# Mutating an antibody against an amidase

The target is N-acetylmuramoyl-L-alanine amidase from Terrabacteria group bacterium ANGP1, possibly one domain of it: MPEDYQIIDLTLTLPRNPNSPYTPRNMASIHWIVVHHSAGPPDQTPETIARFHVETRGWSGIGYNHLIYEDGRIFAGRPLDVLPACVKGHNEESLCICFVGDFSTLPPSRTAIAAGIWLTRLLRNAYPQIIGLRGHREMPDQATPCPGAAFDLAGYRAQAGMLA

The starting antibody Fv, numbered sequentially along each chain: VH: QVQLQESGGGLVQPRGSLKLSCAASGFTFIPYAMNWVRQAPGKGLEWVARIQIGVDGPATYYADSVRDRFTISRDDSQSMLYLQMNNLKTEDTGIYYCVRSLDEEDFDYWGQGTTLTVSS VL: DIQLTQSPSSLAVSAGEKVTMNCKSSQNLDKPKDEGVDLAWYRQKPGQSPKLLIYWTSVRYSGVPDRFTGSGSGTDFTLTISSVQAEDLAVYYCKQDDSGSTFGGGTKLEIK

Predicted structure:
Amino acid sequence: MPEDYQIIDLTLTLPRNPNSPYTPRNMASIHWIVVHHSAGPPDQTPETIARFHVETRGWSGIGYNHLIYEDGRIFAGRPLDVLPACVKGHNEESLCICFVGDFSTLPPSRTAIAAGIWLTRLLRNAYPQIIGLRGHREMPDQATPCPGAAFDLAGYRAQAGMLA
Amino acid sequence: QVQLQESGGGLVQPRGSLKLSCAASGFTFIPYAMNWVRQAPGKGLEWVARIQIGVDGPATYYADSVRDRFTISRDDSQSMLYLQMNNLKTEDTGIYYCVRSLDEEDFDYWGQGTTLTVSS
Amino acid sequence: DIQLTQSPSSLAVSAGEKVTMNCKSSQNLDKPKDEGVDLAWYRQKPGQSPKLLIYWTSVRYSGVPDRFTGSGSGTDFTLTISSVQAEDLAVYYCKQDDSGSTFGGGTKLEIK
């Protein structure tokens, strides 16, 4: 039987920039799962995040491939076969999972972490070219605290069976 | 409240050395990239150095004008940022600001600055 | 290094007037689609440390009044203050983060 988790597919329903189509990428280029936080309210909807990326930042659509909520819901946002908008200068090789919330002082819920580990293992098994998992701040030339000080990246990698 | 407080400035002769300190409080220090920015008297701003988390430990970056003379470092257990300045030149004179990076290198919090004067 | 040239070097206007100041980069700062242009604006009031106003060319930092607007692309960037107030007396700096971090020389704004 499949896991109880399910990915809710929003790739066709989230707000899009009508003047900016997504840019295709070679799936073989994806080497890193990169975790983020939204740095905002934990109940911020996928639509609100996408509107910020489209309307304020002028992007083609939501920047992240997946969103994970504190209650364990998992959403698909930007398709995997197009460039995401999540790691400056490194989008080609990145598959980005965003934990919705601000984890500067408190970690994500145990439920969100369990959902993220499930998704991470699914993606690792589906895409053997993925060689590791990093937080946004751990990617080259990124001057950001993302995914927040309270996100235990080493613990997450250990639970997911991933290298840095 | 985020606070950054620089100290250690002073008067130094050319070719001398000095170490600046910055005490950080009001936030969890470890994940933040930290910077030094200087301002010569009556002049504009010049970024000097940055230290951040890297793949194999801390990554450091320097402006060409200070490369090989200045060393940025941090003590995460004490929430301290440092700048060791060697072989000082008169053009190093100015106010030195301790600066925190927001997302992607934008500087959201600045200290009040500490003054370095390099003069014979 | 990328050089930023700001113009004018100084200007004086009456309160309530619109002000436009420019920042020109020695290199094209355009990024691949959806990466954002790393051009920011800072304000330094007399005797104070600089403060962030605008990042990613046009996104206002938290608490910055909507009279401040950033725009531009390529090599040419603009900060606009739609209705200048007395507290806007300052030097304004642009900064790029595409290759290292460099500041422009500043534009001094005075209020008549």

Every structure here is a model, and every binding outcome is predicted rather than measured.

## Light G36K + light W56G

Q: The starting Fv is our working design. Light Gly36 grazes target Trp59, and light Trp56 packs on target Arg57 and Trp59. Would G36K + W56G hurt how it sticks?

A: No, likely no real effect, so the working design stays. Light Lys36 sits near the like-charged Arg57, light Gly56 makes no steady contact, and light Glu35 loses its hydrogen bond to target Asn91. The tryptophan's packing seems dispensable here.

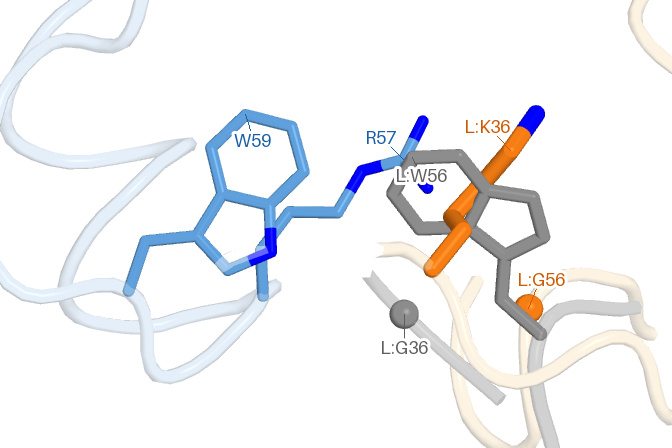
Light G36K + W56G beside target Arg57 and Trp59, with old side chains gray, new ones orange and target residues blue. Throughout, dashed lines are the polar contacts of just the one model drawn; the description keeps to bonds found in a majority of the models.

## Heavy Y32W + light K33H + light D34E

Q: Heavy Tyr32 rests on target Pro145. Light Lys33 hydrogen-bonds to target Pro21 and Thr23, while light Asp34 engages target Trp59, Ser60 and Arg78. Do these mutations hurt or help?

A: Neither, by prediction, and they are set aside. Heavy Trp32 still covers Pro145, and light His33 moves to target Leu83 and Asn91. Light Glu34 takes over light Glu35's contacts with target Lys88, Gly89 and Asn91, while Glu35 turns to Trp59 and Ser60. The acids roughly trade jobs, which may explain the tie.

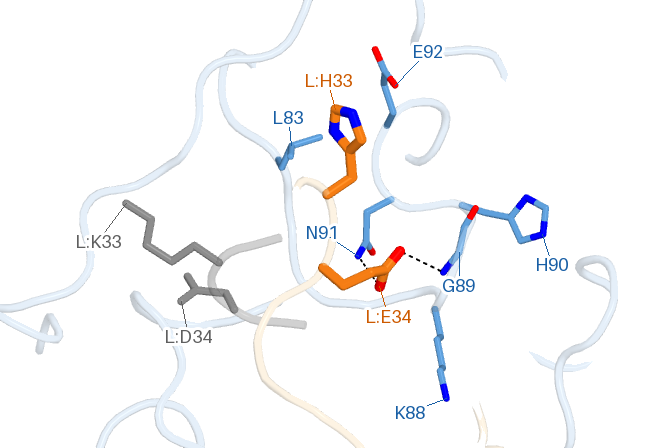
Light D34E + K33H near target Leu83, Lys88 and Asn91, with the old binder laid onto the new pose.

## Light G36W + light D38W + light V59Y

Q: Light Gly36 brushes target Trp59, light Asp38 forms a salt bridge with target Lys88, and light Val59 touches target Thr56. Briefly: three aromatics and binding?

A: No predicted effect, so nothing is kept. The pose shifts, putting light Trp36 on target Arg57 and Trp59, light Trp38 on Lys88 and light Tyr59 on target Phe52. New packing may offset the lost salt bridge.

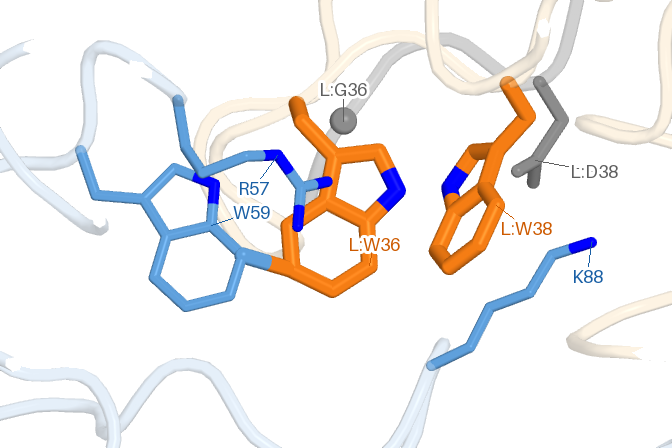
Light G36W + D38W with target Arg57, Trp59 and Lys88.

## Heavy S101I

Q: Heavy Ser101 just reaches target Ala143. How does S101I fare against the working design?

A: About equally in the model, and serine stays. Isoleucine packs on Ala143, but heavy Gln52, Val55 and Glu105 each lose a contact, perhaps cancelling the gain.

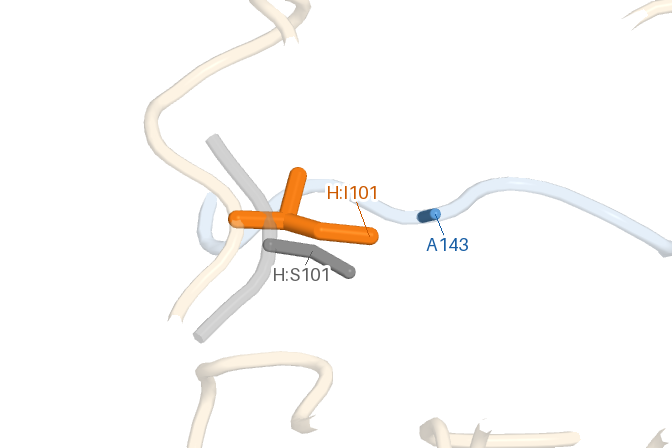
Heavy S101I beside target Ala143.

## Heavy P31E

Q: Heavy Pro31 lies against target Arg137, Pro145 and Ala149. Does P31E hurt binding?

A: Yes, it is predicted to hurt badly, and proline stays. No reliable pose emerges. Despite the nearby arginine, this patch probably suits a compact, nonpolar ring better than a flexible acid.

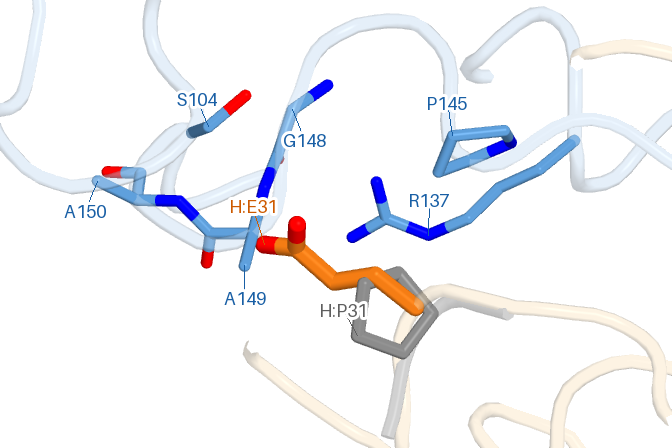
Heavy P31E laid onto the earlier pose, near target Arg137, Pro145 and Ala149.

## Heavy P31D + heavy V55L

Q: Heavy Pro31 has those same partners, and heavy Val55 packs on target Arg134. Would P31D + V55L hurt?

A: Yes, the prediction is far worse, and both are dropped. Heavy Asp31 retains only target Pro145, heavy Leu55 moves to target Glu138, and hydrogen bonds to target Gln142 and Thr144 disappear. Given P31E, the acid is the likelier cause, though leucine is not tested alone.

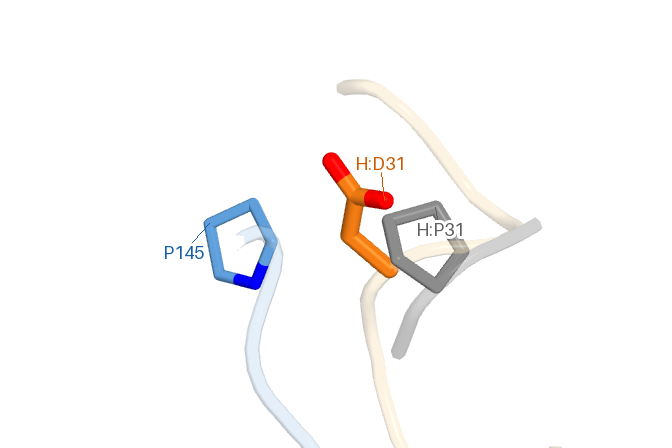
Heavy P31D by target Pro145, with the old binder laid onto the new pose.

## Heavy A33V + light K33Q + light V59Y

Q: Heavy Ala33 packs on target Ala143, light Lys33 bonds to target Pro21 and Thr23, and light Val59 touches target Thr56. Do these mutations hurt or help?

A: They hurt predicted binding and are discarded. Yet light Gln33 adds hydrogen bonds to target Ser20 and Ser60, light Tyr59 bonds to the backbone of target Thr56 and Arg57, and heavy Val33 still meets Ala143. The contacts do not explain the loss, although branched valine might crowd its site.

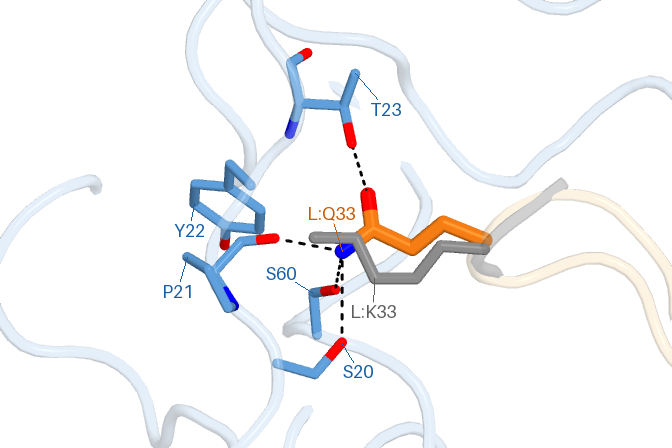
Light K33Q among target Ser20, Pro21, Thr23 and Ser60.

## Light K33R

Q: Light Lys33 hydrogen-bonds to target Thr23 and the backbone of target Pro21. Briefly: K33R and binding?

A: It improves predicted binding, and this becomes the working design. Arginine keeps the charge but only skims Thr23, and light Trp56 loses its packing on target Trp59. These contacts leave the gain unexplained.

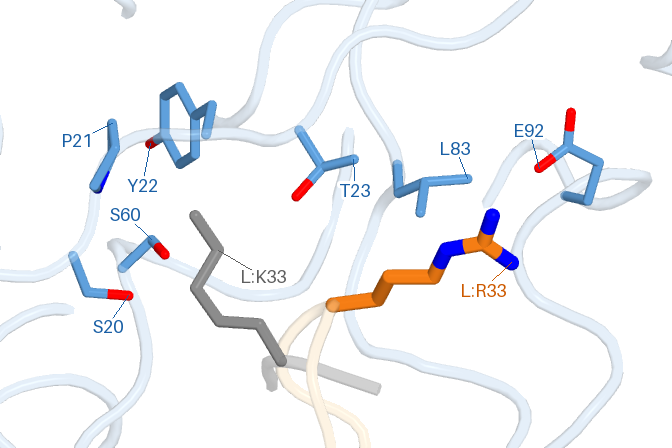
Light K33R near target Pro21, Thr23 and Leu83.

## Heavy A33V + heavy D103P

Q: Heavy Ala33 sits on target Ala143, and heavy Asp103 hydrogen-bonds to target Thr144. How does A33V + D103P compare with the working design?

A: It fares far worse in the prediction, with no trustworthy pose, and is dropped. Proline cannot make the side-chain hydrogen bond and restricts the CDR-H3 backbone, while valine adds bulk. Either could be responsible.

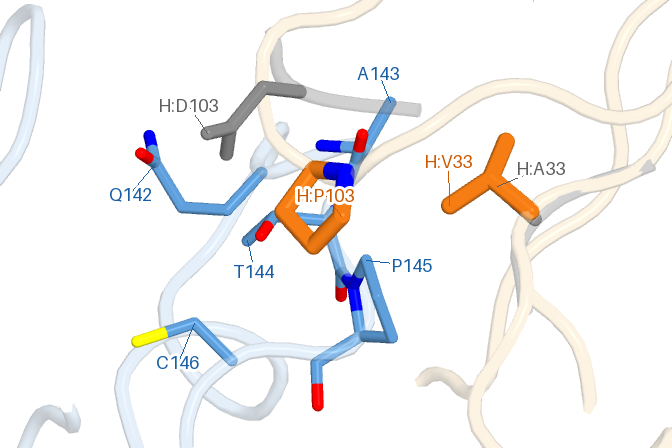
Heavy D103P + A33V laid onto the earlier pose, near target Ala143 and Thr144.

## Light S58N

Q: Light Ser58 makes only glancing contact with target Thr56. Does S58N hurt binding?

A: Yes, predicted binding falls, so serine stays. Asparagine touches Thr56 just as lightly, so the contacts offer no reason.

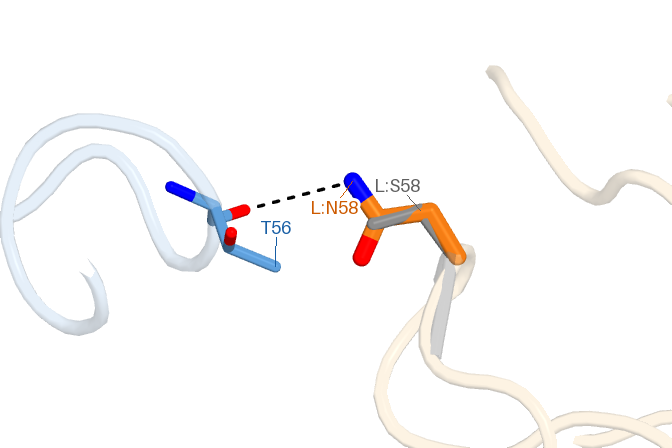
Light S58N beside target Thr56.

## Heavy Y32Q + heavy R50Y + light D97N

Q: Heavy Tyr32 packs on target Pro145, heavy Arg50 packs on target Ala143, and light Asp97's backbone bonds to target Lys88. Would these mutations hurt?

A: Yes, they are predicted to hurt greatly, and none is kept. Heavy Gln32 still touches Pro145 and light Asn97 keeps the backbone bond, but heavy Tyr50 scarcely reaches Ala143. Looser packing, the lost ring on Pro145 or the lost charge near Lys88 could each contribute.

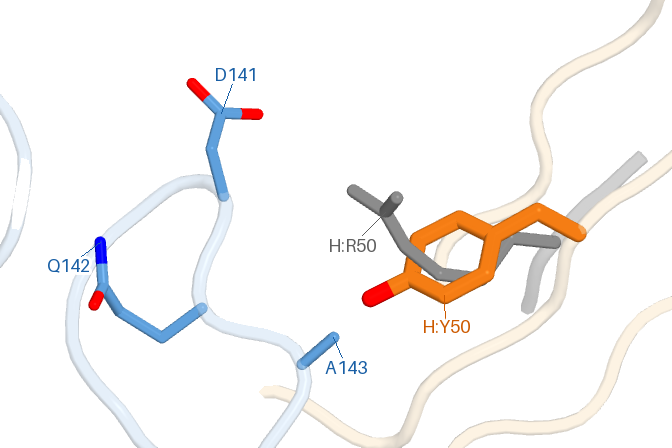
Heavy R50Y near target Asp141, Gln142 and Ala143.

## Heavy D103V + light D38H

Q: Heavy Asp103 bonds to target Thr144, and light Asp38 pairs with target Lys88. Does D103V + D38H hurt or help?

A: It hurts severely in the model and is dropped. Heavy Val103 merely brushes target Ala143, and light His38 packs on Lys88 without a salt bridge. Since an earlier design loses that bridge and ties, suspicion leans toward heavy position 103.

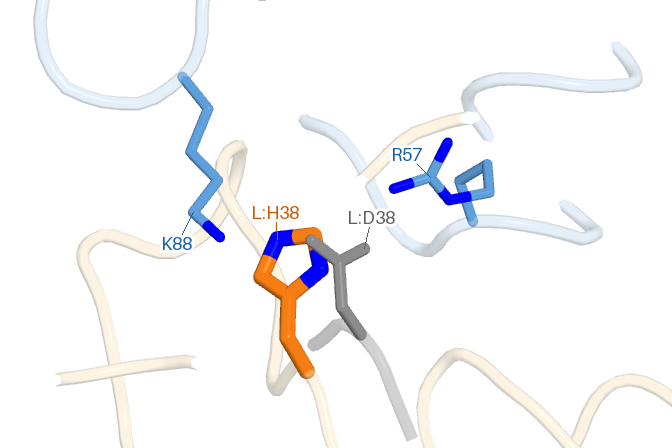
Light D38H with target Arg57 and Lys88.

## Heavy V55A + heavy S101K + light G36A

Q: Heavy Val55 packs on target Arg134 and Glu138. Heavy Ser101 grazes target Ala143 and Pro145, and light Gly36 grazes target Trp59. Briefly: these mutations and binding?

A: They sharply impair predicted binding, so the working design stands. Heavy Ala55 retains only Glu138, light Ala36 has no steady partner, and heavy Lys101 approaches target Lys88. Heavy Thr28 and Pro31 also leave target Ala149. Repulsion between the lysines and lost packing are both plausible causes.

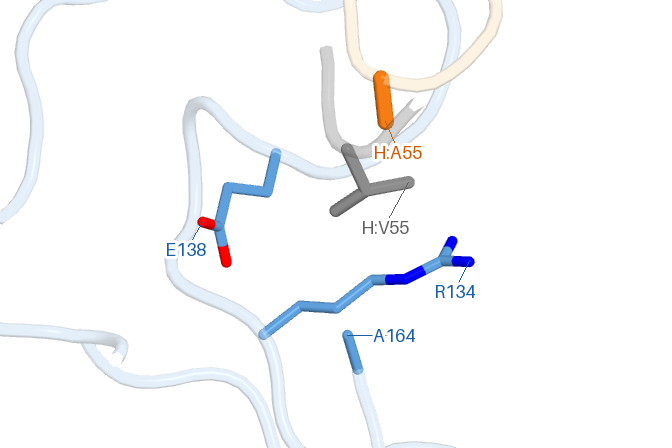
Heavy V55A near target Arg134 and Glu138.

## Heavy I30G + heavy Q52Y + heavy D103E

Q: Heavy Ile30 has no steady partner, heavy Gln52 bonds to the backbone of target Gln142, and heavy Asp103 bonds to target Thr144. How does this variant fare?

A: It fares better by prediction and becomes the working design. Heavy Tyr52 lies across target Asp141, Gln142 and Ala143, heavy Glu103 keeps the Thr144 bond, and heavy Gly30 stays out of contact. Heavy Ile53 now packs on target Arg137, and heavy Glu104 pairs with target Arg57. Broader packing with the acid preserved may explain the gain, but no mutation is isolated.

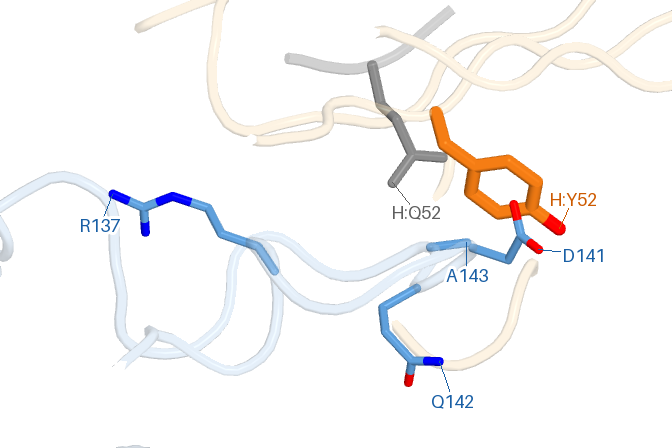
Heavy Q52Y with target Arg137, Asp141, Gln142 and Ala143.

## Heavy V55D

Q: Heavy Val55 rests on target Arg134 and Glu138. Does V55D hurt binding?

A: Yes, it is predicted to, and valine stays. Aspartate holds no steady contact. It probably gives up nonpolar packing, and Glu138 may repel it.

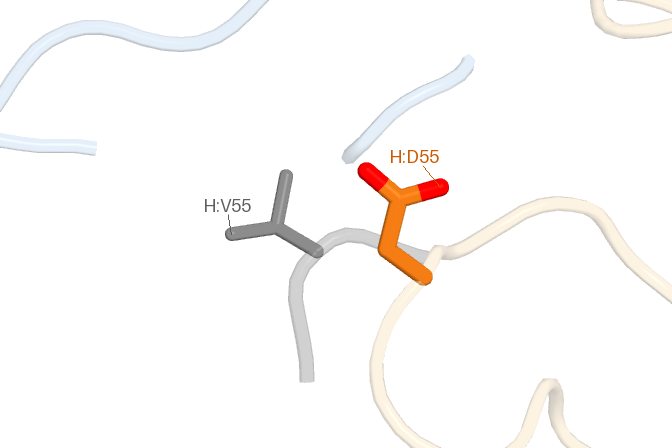
Heavy V55D, with the old binder laid onto the new pose and no target residue close enough to draw.

## Heavy P58S + heavy L102G

Q: Heavy Pro58 makes no lasting contact, and heavy Leu102 skims target Ala143, Thr144 and Pro145. Would P58S + L102G hurt?

A: No, it should help, and both enter the working design. Neither position gains contacts, but heavy Glu103 trades its Thr144 hydrogen bond for one to target His37 and packs on His37 and target Ala39. Glycine may free CDR-H3 to reach farther, though serine's share is unknown.

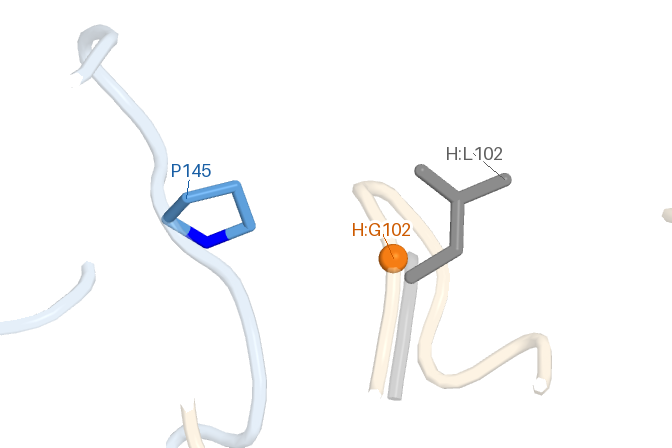
Heavy L102G beside target Pro145.

## Heavy T28G + heavy A33K + heavy G102T

Q: Heavy Thr28 packs on target Ala149, heavy Ala33 packs on target Ala143, and heavy Gly102 lightly meets target Ala143 through Pro145. Do these mutations hurt or help?

A: They hurt greatly by prediction, leaving no dependable pose, and are discarded. A long, charged lysine may not fit against Ala143, though lost packing or loop flexibility could also matter.

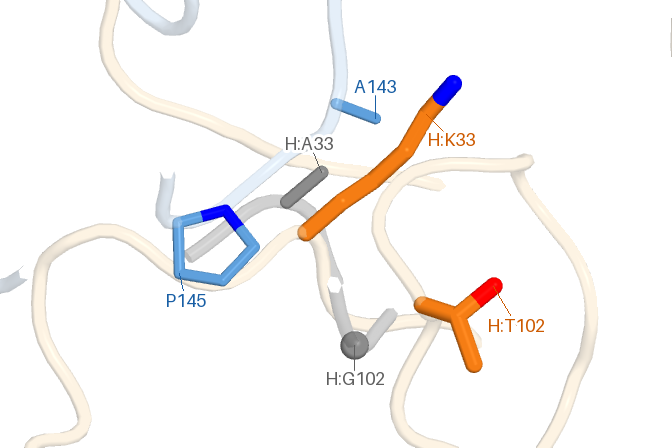
Heavy A33K + G102T laid onto the earlier pose, near target Ala143 and Pro145.

## What this target wants

The best design carries light K33R and heavy I30G + Q52Y + P58S + L102G + D103E. It is predicted to bind far better than the start, with a confidently modelled interface.

Its sequence is: VH: QVQLQESGGGLVQPRGSLKLSCAASGFTFGPYAMNWVRQAPGKGLEWVARIYIGVDGSATYYADSVRDRFTISRDDSQSMLYLQMNNLKTEDTGIYYCVRSGEEEDFDYWGQGTTLTVSS VL: DIQLTQSPSSLAVSAGEKVTMNCKSSQNLDKPRDEGVDLAWYRQKPGQSPKLLIYWTSVRYSGVPDRFTGSGSGTDFTLTISSVQAEDLAVYYCKQDDSGSTFGGGTKLEIK

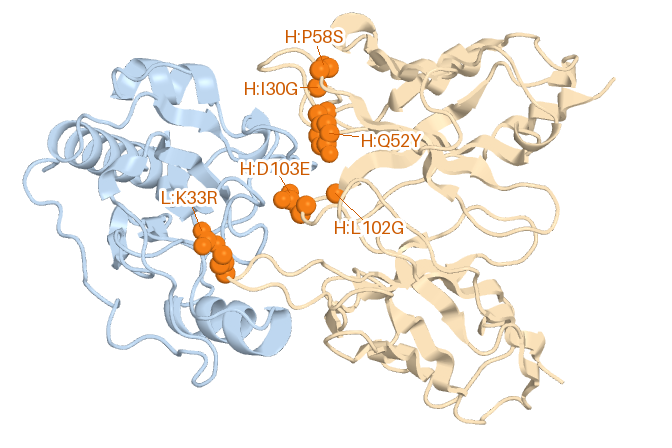
The whole final complex, with the target pale blue, the binder pale orange and side chains that differ from the start as orange spheres.

The predictions favor a close heavy-chain fit around target Asp141 through Ala149. That means proline at heavy 31, an aromatic at heavy 32 on Pro145, a small residue at heavy 33 on Ala143, and tyrosine at heavy 52. Heavy Val55 supplies nonpolar packing on target Glu138. In CDR-H3, they favor glycine at 102 beside an acid at 103, whose glutamate reaches target His37. Several of these preferences rest on combined mutations.

Acids meet the target's basic residues in the final model: heavy Asp56 pairs with Arg134, heavy Glu104 and light Asp38 with Arg57, heavy Glu105 with Lys88, and light Asp34 with Arg78. The light chain appears more tolerant of change, but arginine is favored at light 33, where it ends up packing on target Thr23 and Leu83, and serine is favored over asparagine at light 58.

The predictions argue against acids at heavy 31 or 55. Less certainly, they argue against larger residues at heavy 33, lysine at heavy 101 and nonpolar replacements at heavy 103. Extra hydrogen bonds or packing alone do not guarantee better predicted binding.